# A nanobody interface with a Gimesia carboxypeptidase regulatory-like domain

The target is a carboxypeptidase regulatory-like domain-containing protein from Gimesia, possibly one domain of it: MVSISRFSSQFLLFMIIFIALGCGQRGSDQPDLGYVQGTVTMDGKPFVGAIIVFSPENGRQSAGTLDENGKYELEYMHHSKGAKLGSHTIGFGTPTGETLAVPIPKKYLYGTETGLKAEVKPGNNSFDFSLKSK

The starting binder is a 120-residue nanobody: EVQLVESGGGLVQAGGSLRLSCAASGFTIDGSDFYWYRQAPGKEREWVAAIDDFGETDYADSVKGRFTISRDNSKNTVYLQMNSLKPEDTAVYYCNVEKWSPDGTLLKYWGQGTQVTVSS

Predicted complex (target, then binder):
């Protein structure tokens, strides 16, 4: 029954989404996301090239790539800017085919207990992180 | 070796339907997020649809209500059902997968694409 239940839930989700989107599909069809940006440093310098990941307790994560200034903006499902509202745990990863100038310390890897947290609220959010390599 | 192979493209009249498949090999699709993109001649590649590991989906506005993404983990395959096709849906359609490796690398793989042509 799990596959039937999941299929039914997915079908109901489609129906709910289409109803909500069909009457007024605008940029406002993303009311459950907060816009998130910020800056990350490693040992006081911009942390460049890593992926920053915001993982909510339930549901899909959001991610962004750190630019040459250590700045990021989160995206949800490659289309919407932001992250789900609520509590997130933050972790870091490496894009495939990339070698970071400063490797990600294991304590900050996505999927570990990083100890980095943020609370995403409606509207604009800014979160900065100061990481240490040792 | 990781491969994504798209199939099911072809020529169809406007108003018709096609079902694309993206068969994965070299890894299991459990824990992966899947995306369909398309690229029309002379245009940049654009996102079409997404499905995550929990089965949550999202769609570009231009295809909502006409396209349905789905996954079958037992067949290691992702699908794109395309109904009510329009000439502007003509493009090469690409499957894309994202999966985290245990060492913290975000793995991204692309298929070779399948041509969809919608005649008026």

Residues are numbered sequentially along each chain, not by an antibody scheme. All structures and binding outcomes here are computed predictions, not measurements.

The site has two main parts. On the target's loops, Arg60 forms a salt bridge with binder Asp33, while Met77, His78 and His79 meet the binder's CDRs and framework. Nearby, CDR3 rests Trp100 against target Ile51, Val53, Gly93 and Tyr110, and pairs its backbone with target Thr94 and Thr96. Each variant is built on, and compared with, the best design so far, called the baseline.

## CDR1 and CDR2 at the target's Met77 loop

The first variant changes binder Tyr35 to His and Asp58 to Tyr. Tyr35 hydrogen-bonds to target Arg60 and His78, and Asp58 lies against Met77. Predicted affinity increases, and both mutations enter the baseline. The binder repositions: His35 only grazes Met77, while Tyr58 contacts both Tyr76 and Met77 and hydrogen-bonds to Tyr76. Binder Trp47 gains contact with His78 and Ala50 with Met77, though Glu98 loses its bond to His78. An aromatic ring plausibly suits this greasy patch better than a carboxylate, but the two mutations cannot be credited separately.

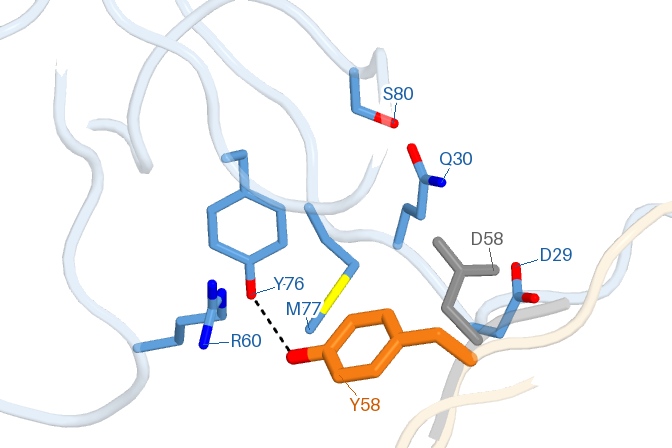
Asp58 to Tyr near target Tyr76 and Met77, with the old side chain gray, the new one orange and target residues blue. Here and below, any dashes link polar atoms that lie close in one sampled model; some don't hold up in repeat predictions, and the text doesn't count them.

Binder Tyr58 to Glu replaces the ring that meets target Tyr76 and Met77. By the model's reckoning, this variant binds more weakly, and Tyr58 stays. In an altered pose, Glu58 keeps Met77 and hydrogen-bonds to Ser80 but leaves Tyr76, which bonds to binder Glu56 instead. Ala50 also loses Met77. The new polar contacts apparently do not repay the lost packing.

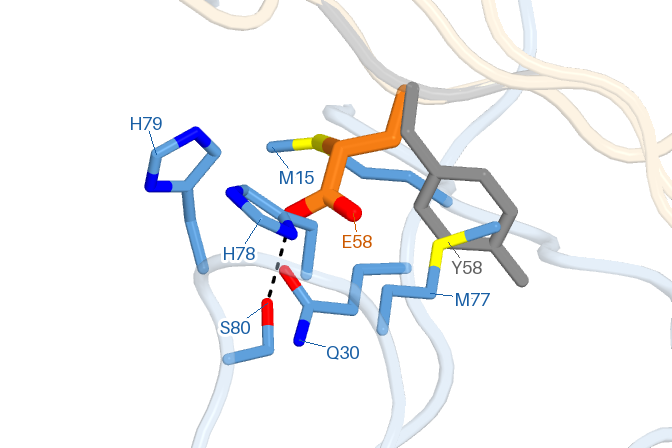
Tyr58 to Glu near target Met77, His79 and Ser80, with the old binder laid onto the new pose.

The next variant pairs Tyr58 to Trp, at the same Tyr76 and Met77 patch, with Asp103 to Thr, at a CDR3 position that brushes target Leu109. The predicted consequence is a large loss, so neither is kept. The binder moves, and Trp58 meets target Gln30 and Met77 but not Tyr76. Thr103 remains peripheral. A poor fit of the larger ring seems the likelier cause, although it is not isolated.

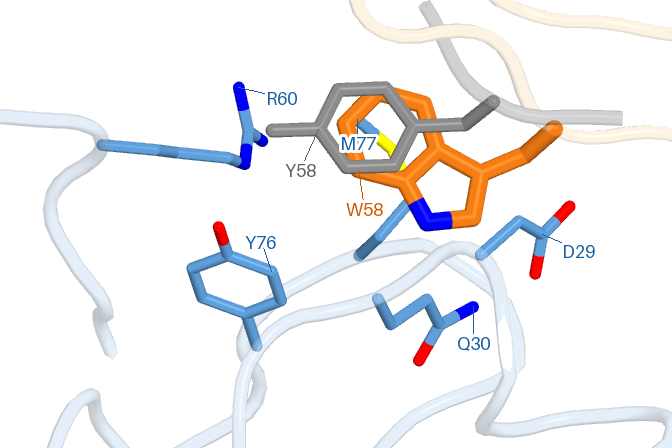
Tyr58 to Trp among target Gln30, Tyr76 and Met77.

Tyr58 to Met puts a flexible chain in place of the ring against target Tyr76 and Met77. The model expects binding to fall, and the baseline stands. Met58 touches both residues, plus Gln30 and His79, but makes no hydrogen bond. Despite some gains elsewhere, binder Trp47, Ala50 and Phe54 lose contacts with His78, Met77 and Arg60, respectively. Tyrosine may help seat its neighbors as well as itself.

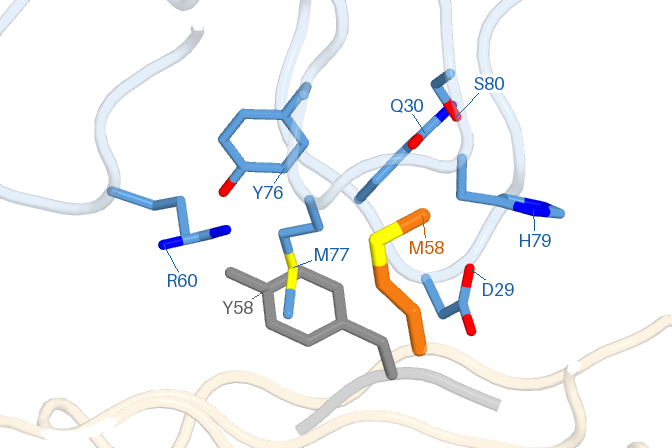
Tyr58 to Met among target Gln30, Tyr76, Met77 and His79.

Another variant combines Thr57 to Arg with Tyr58 to Leu. Thr57 only skims target Asp29, while Tyr58 holds Tyr76 and Met77. Incorporating the pair is predicted to reduce affinity, and it is dropped. Arg57 approaches Ser28, Asp29 and Gln30 without forming a salt bridge. Leu58 contacts Gln30, Tyr76 and Met77, but the hydrogen bond from this position is gone, and binder Trp47 leaves His78. Hydrophobicity alone seems insufficient here, though Arg57 may share the cost.

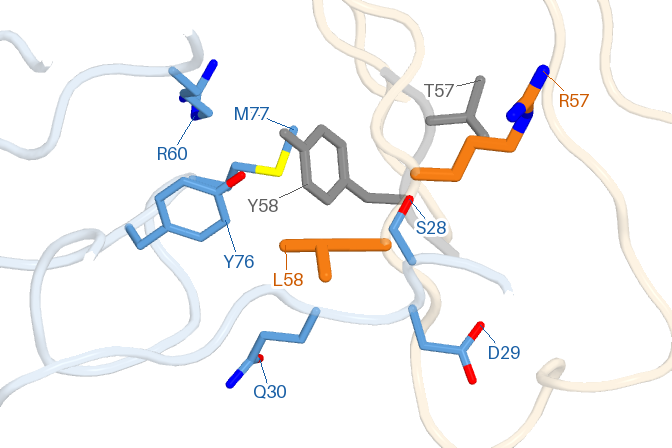
Tyr58 to Leu and Thr57 to Arg near target Asp29, Gln30, Tyr76 and Met77.

## The CDR3 backbone and the contacts around target Arg60

Gly104 to Ala adds a methyl group where the binder's backbone hydrogen-bonds to that of target Thr94. Computed affinity increases, and Ala104 joins the baseline. The backbone bond survives, and the residue now contacts target Leu109. This small nonpolar contact probably explains the gain, perhaps helped by alanine's lower flexibility.

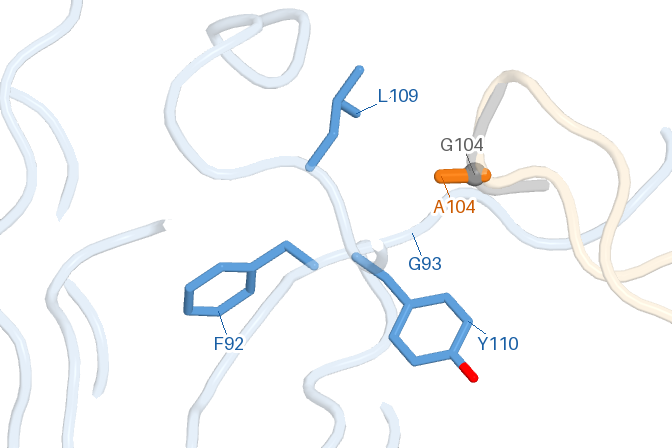
Gly104 to Ala near target Leu109 and Tyr110, with the old binder laid onto the new pose.

Phe54 to Glu and Tyr58 to Glu together replace two CDR2 rings, the first lying over target Gly59 and Arg60, the second against Tyr76 and Met77. The model rates this variant a weaker binder, and both rings are retained. Glu54 finds no lasting partner, despite the nearby arginine. Glu58 touches Met77 and His79 and bonds to Ser80, again leaving Tyr76. Since Glu58 was already unfavorable alone, the share due to Glu54 is uncertain.

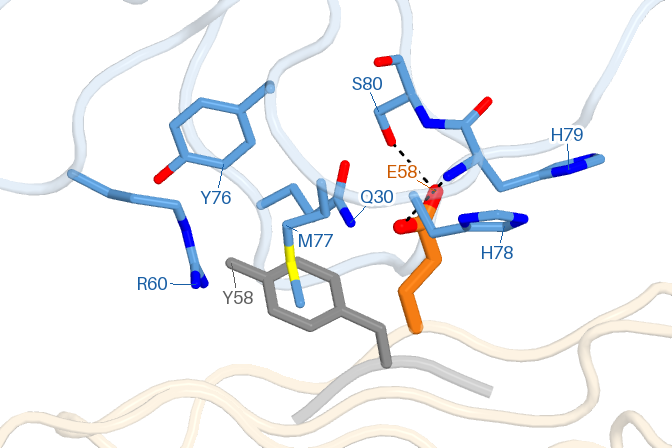
Tyr58 to Glu near target Tyr76, Met77, His79 and Ser80.

Asp52 to Gln is tested with Phe54 to Leu. Asp52 lightly touches target Arg60 and Met77, and Phe54 covers Gly59 and Arg60. The result is a large predicted loss, leaving the baseline unchanged. Gln52 reaches Arg60 and binder Trp100 bonds to Gln61, but Leu54 disengages, Ala50 loses Met77 and Tyr58 loses Tyr76. An arginine often favors a flat ring and a negative charge nearby, so removing either could be responsible.

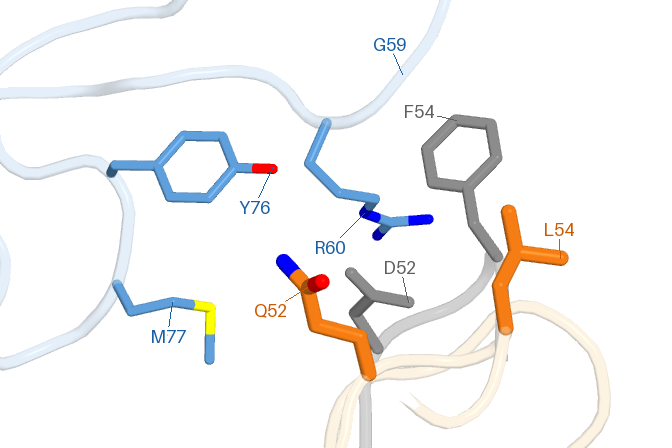
Asp52 to Gln and Phe54 to Leu near target Gly59, Arg60 and Met77.

Asp33 to Glu lengthens the salt-bridge partner of target Arg60, while Leu106 to Pro alters a residue that contacts Ile51 and pairs its backbone with Thr94 and Thr96. The model expects binding to fall sharply, and the variant is set aside. No reliable complex emerges, so new contacts cannot be read. Proline lacks an amide hydrogen and restricts the backbone, which could disrupt the pairing.

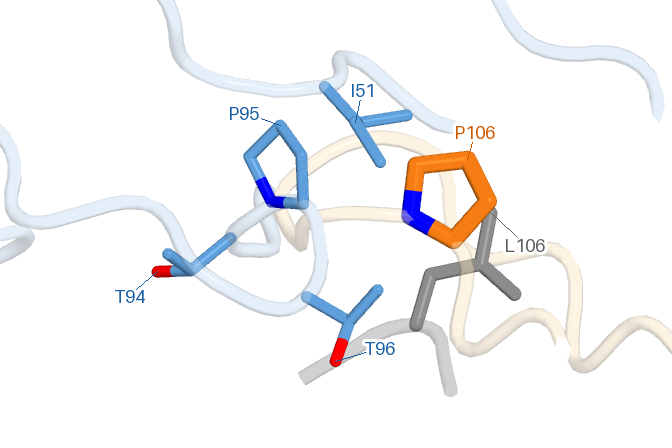
Leu106 to Pro near target Ile51, Thr94 and Thr96, with the variant laid onto the earlier design's pose.

## CDR2 packing and the edges of the interface

Tyr58 to Ile tests a branched side chain against target Tyr76 and Met77. It is predicted to reduce affinity, so tyrosine remains. Ile58 touches Gln30 and Met77 but misses Tyr76, and binder Phe54 loses Arg60, although Asp33, Asp52 and Glu56 gain contacts. As with the other replacements, the likely shortfall is that the side chain cannot reproduce tyrosine's shape and polar tip.

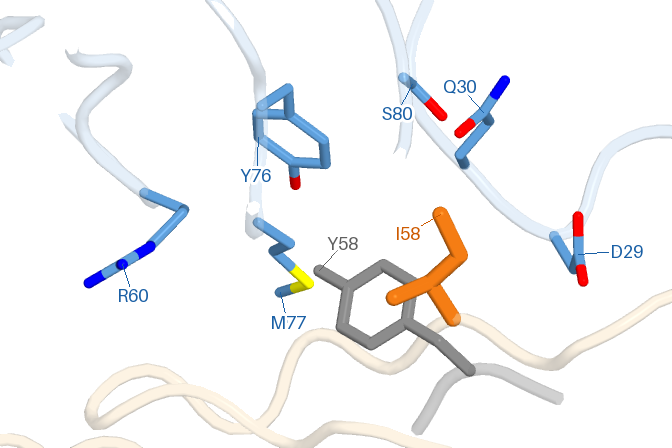
Tyr58 to Ile among target Gln30, Tyr76 and Met77.

Asp52 to Arg reverses a charge at the fringe of target Arg60 and Met77, and Thr105 to Ser trims a residue resting against Thr96. Predicted affinity decreases greatly, and neither mutation is adopted. The model cannot place this binder with confidence. Crowding or repulsion next to Arg60 is plausible, but a contribution from Ser105 cannot be excluded.

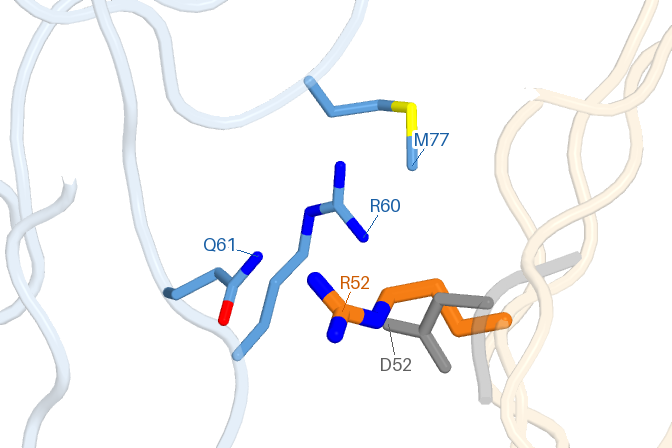
Asp52 to Arg near target Arg60, Gln61 and Met77, with the variant laid onto the earlier design's pose.

Asp103 to Glu extends a side chain that brushes target Leu109. By the model's reckoning, the variant binds about as well as the baseline, which keeps Asp103. Glu103 is just as marginal a contact, suggesting that the length of this acid matters little.

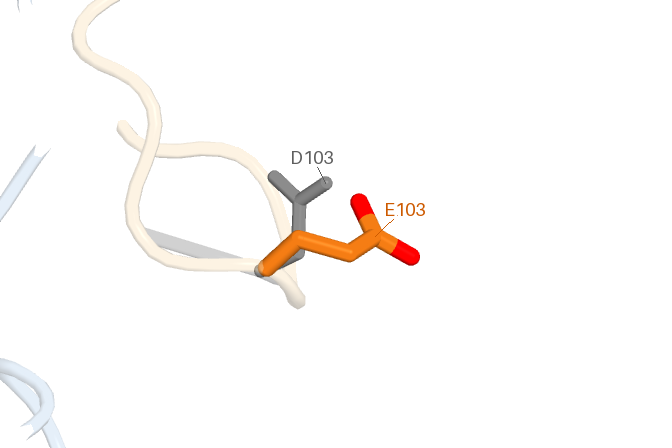
Asp103 to Glu, with no target residue close enough to be drawn.

Ala50 to Phe enlarges a residue that meets target Met77, while Phe54 to Asn removes the ring over Gly59 and Arg60. The computed outcome is a large loss, and both are discarded. Phe50 contacts Arg60 and Met77 in a displaced pose, Asn54 has no stable contact, and binder Asp33 loses its salt bridge. The added bulk may force Arg60 and its partner apart, with the missing Phe54 ring possibly adding to the cost.

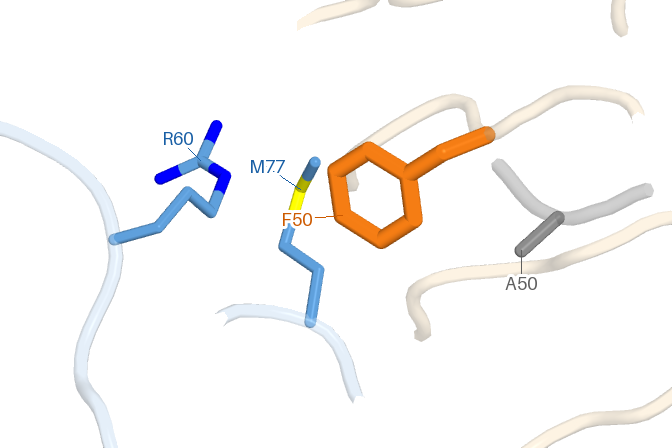
Ala50 to Phe beside target Arg60 and Met77.

## The Arg60 salt bridge and the Ile51 patch

Asp33 to Glu is now combined with Glu56 to Asp. Asp33 pairs with target Arg60, whereas Glu56 has no consistent contact. The model expects binding to rise, and both mutations are carried forward. Glu33 keeps the salt bridge, and Asp56 remains unengaged. Binder Tyr58 gains contact with Asp29, Trp100 hydrogen-bonds to Gln61, and Leu106 adds a bond to Thr96. The longer acid may let the interface settle better, though its effect is not isolated. Its tolerance here also points to proline as the problem in the earlier Glu33 variant.

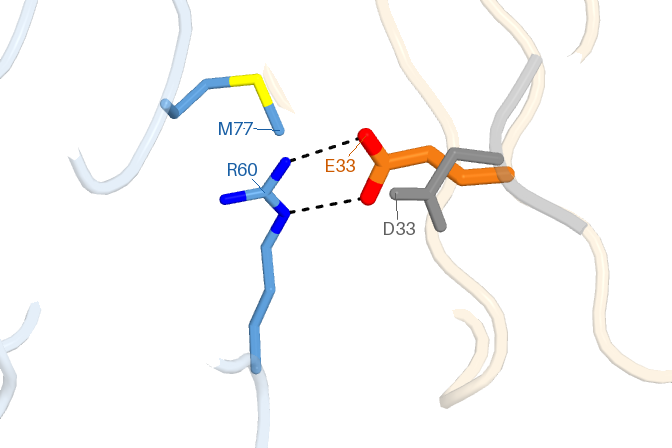
Asp33 to Glu beside target Arg60 and Met77.

Ala50 to Ser and Leu106 to Glu make two nonpolar positions polar. Ala50 meets target Met77, and Leu106 contacts Ile51 while pairing with Thr94 and Thr96. Incorporating them is predicted to reduce affinity greatly, so the baseline is retained. The binder reorients, Ser50 only skims Met77, and Glu106 loses its hold on the target. Binder Trp100 leaves Ile51 and Trp47 leaves Met77. A charge beside the hydrophobic Ile51 is the likelier cause, but Ser50 may contribute.

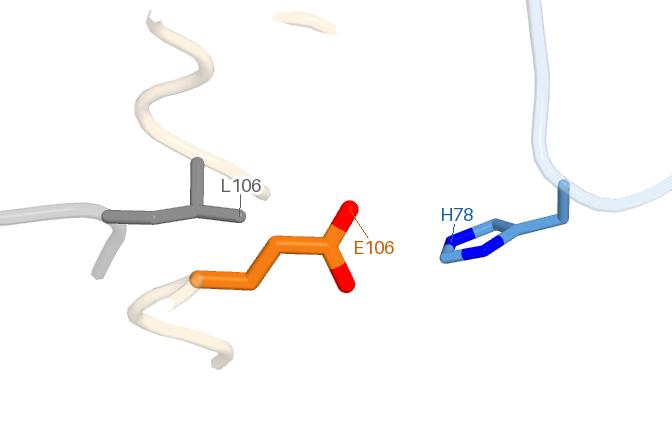
Leu106 to Glu with target His78, the old binder laid onto the new pose.

## The interface as a whole

The best design carries Asp33 to Glu, Tyr35 to His, Glu56 to Asp, Asp58 to Tyr and Gly104 to Ala. It is predicted to bind far better than the starting nanobody, with a confidently modelled interface.

Its sequence is: EVQLVESGGGLVQAGGSLRLSCAASGFTIDGSEFHWYRQAPGKEREWVAAIDDFGDTYYADSVKGRFTISRDNSKNTVYLQMNSLKPEDTAVYYCNVEKWSPDATLLKYWGQGTQVTVSS

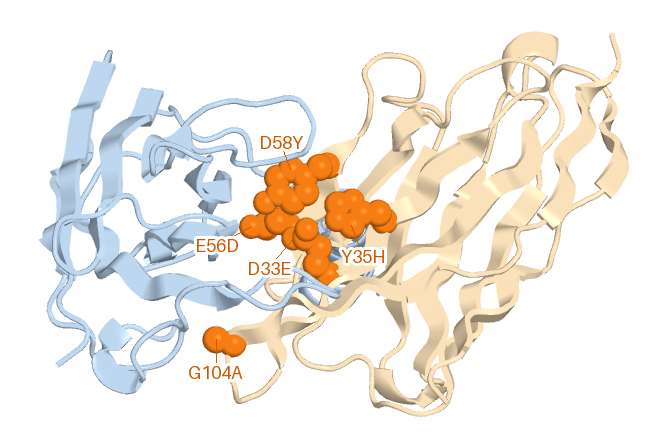
The whole final complex, with the target pale blue, the binder pale orange and the side chains that differ from the start as orange spheres.

Around target Arg60, the predictions favor an acid at binder position 33, with Glu in the best design, supported by Asp52 and the ring of Phe54. At the target's Tyr76 to His79 loop, they favor Tyr58 over every alternative tried, alongside a small nonpolar Ala50 and the framework aromatics Tyr37 and Trp47. In CDR3, the favored arrangement places Trp100 and Leu106 against the hydrophobic patch around target Ile51, and Ala104 against Leu109 and Tyr110, with the backbone paired to Thr94 and Thr96. Position 103 accepts either acid.

The predictions argue against replacing Tyr58. They also disfavor bulk or polarity at binder position 50, Gln or Arg at 52, loss of the ring at 54, and proline or a negative charge at 106, although these warnings rest on paired mutations and are less certain.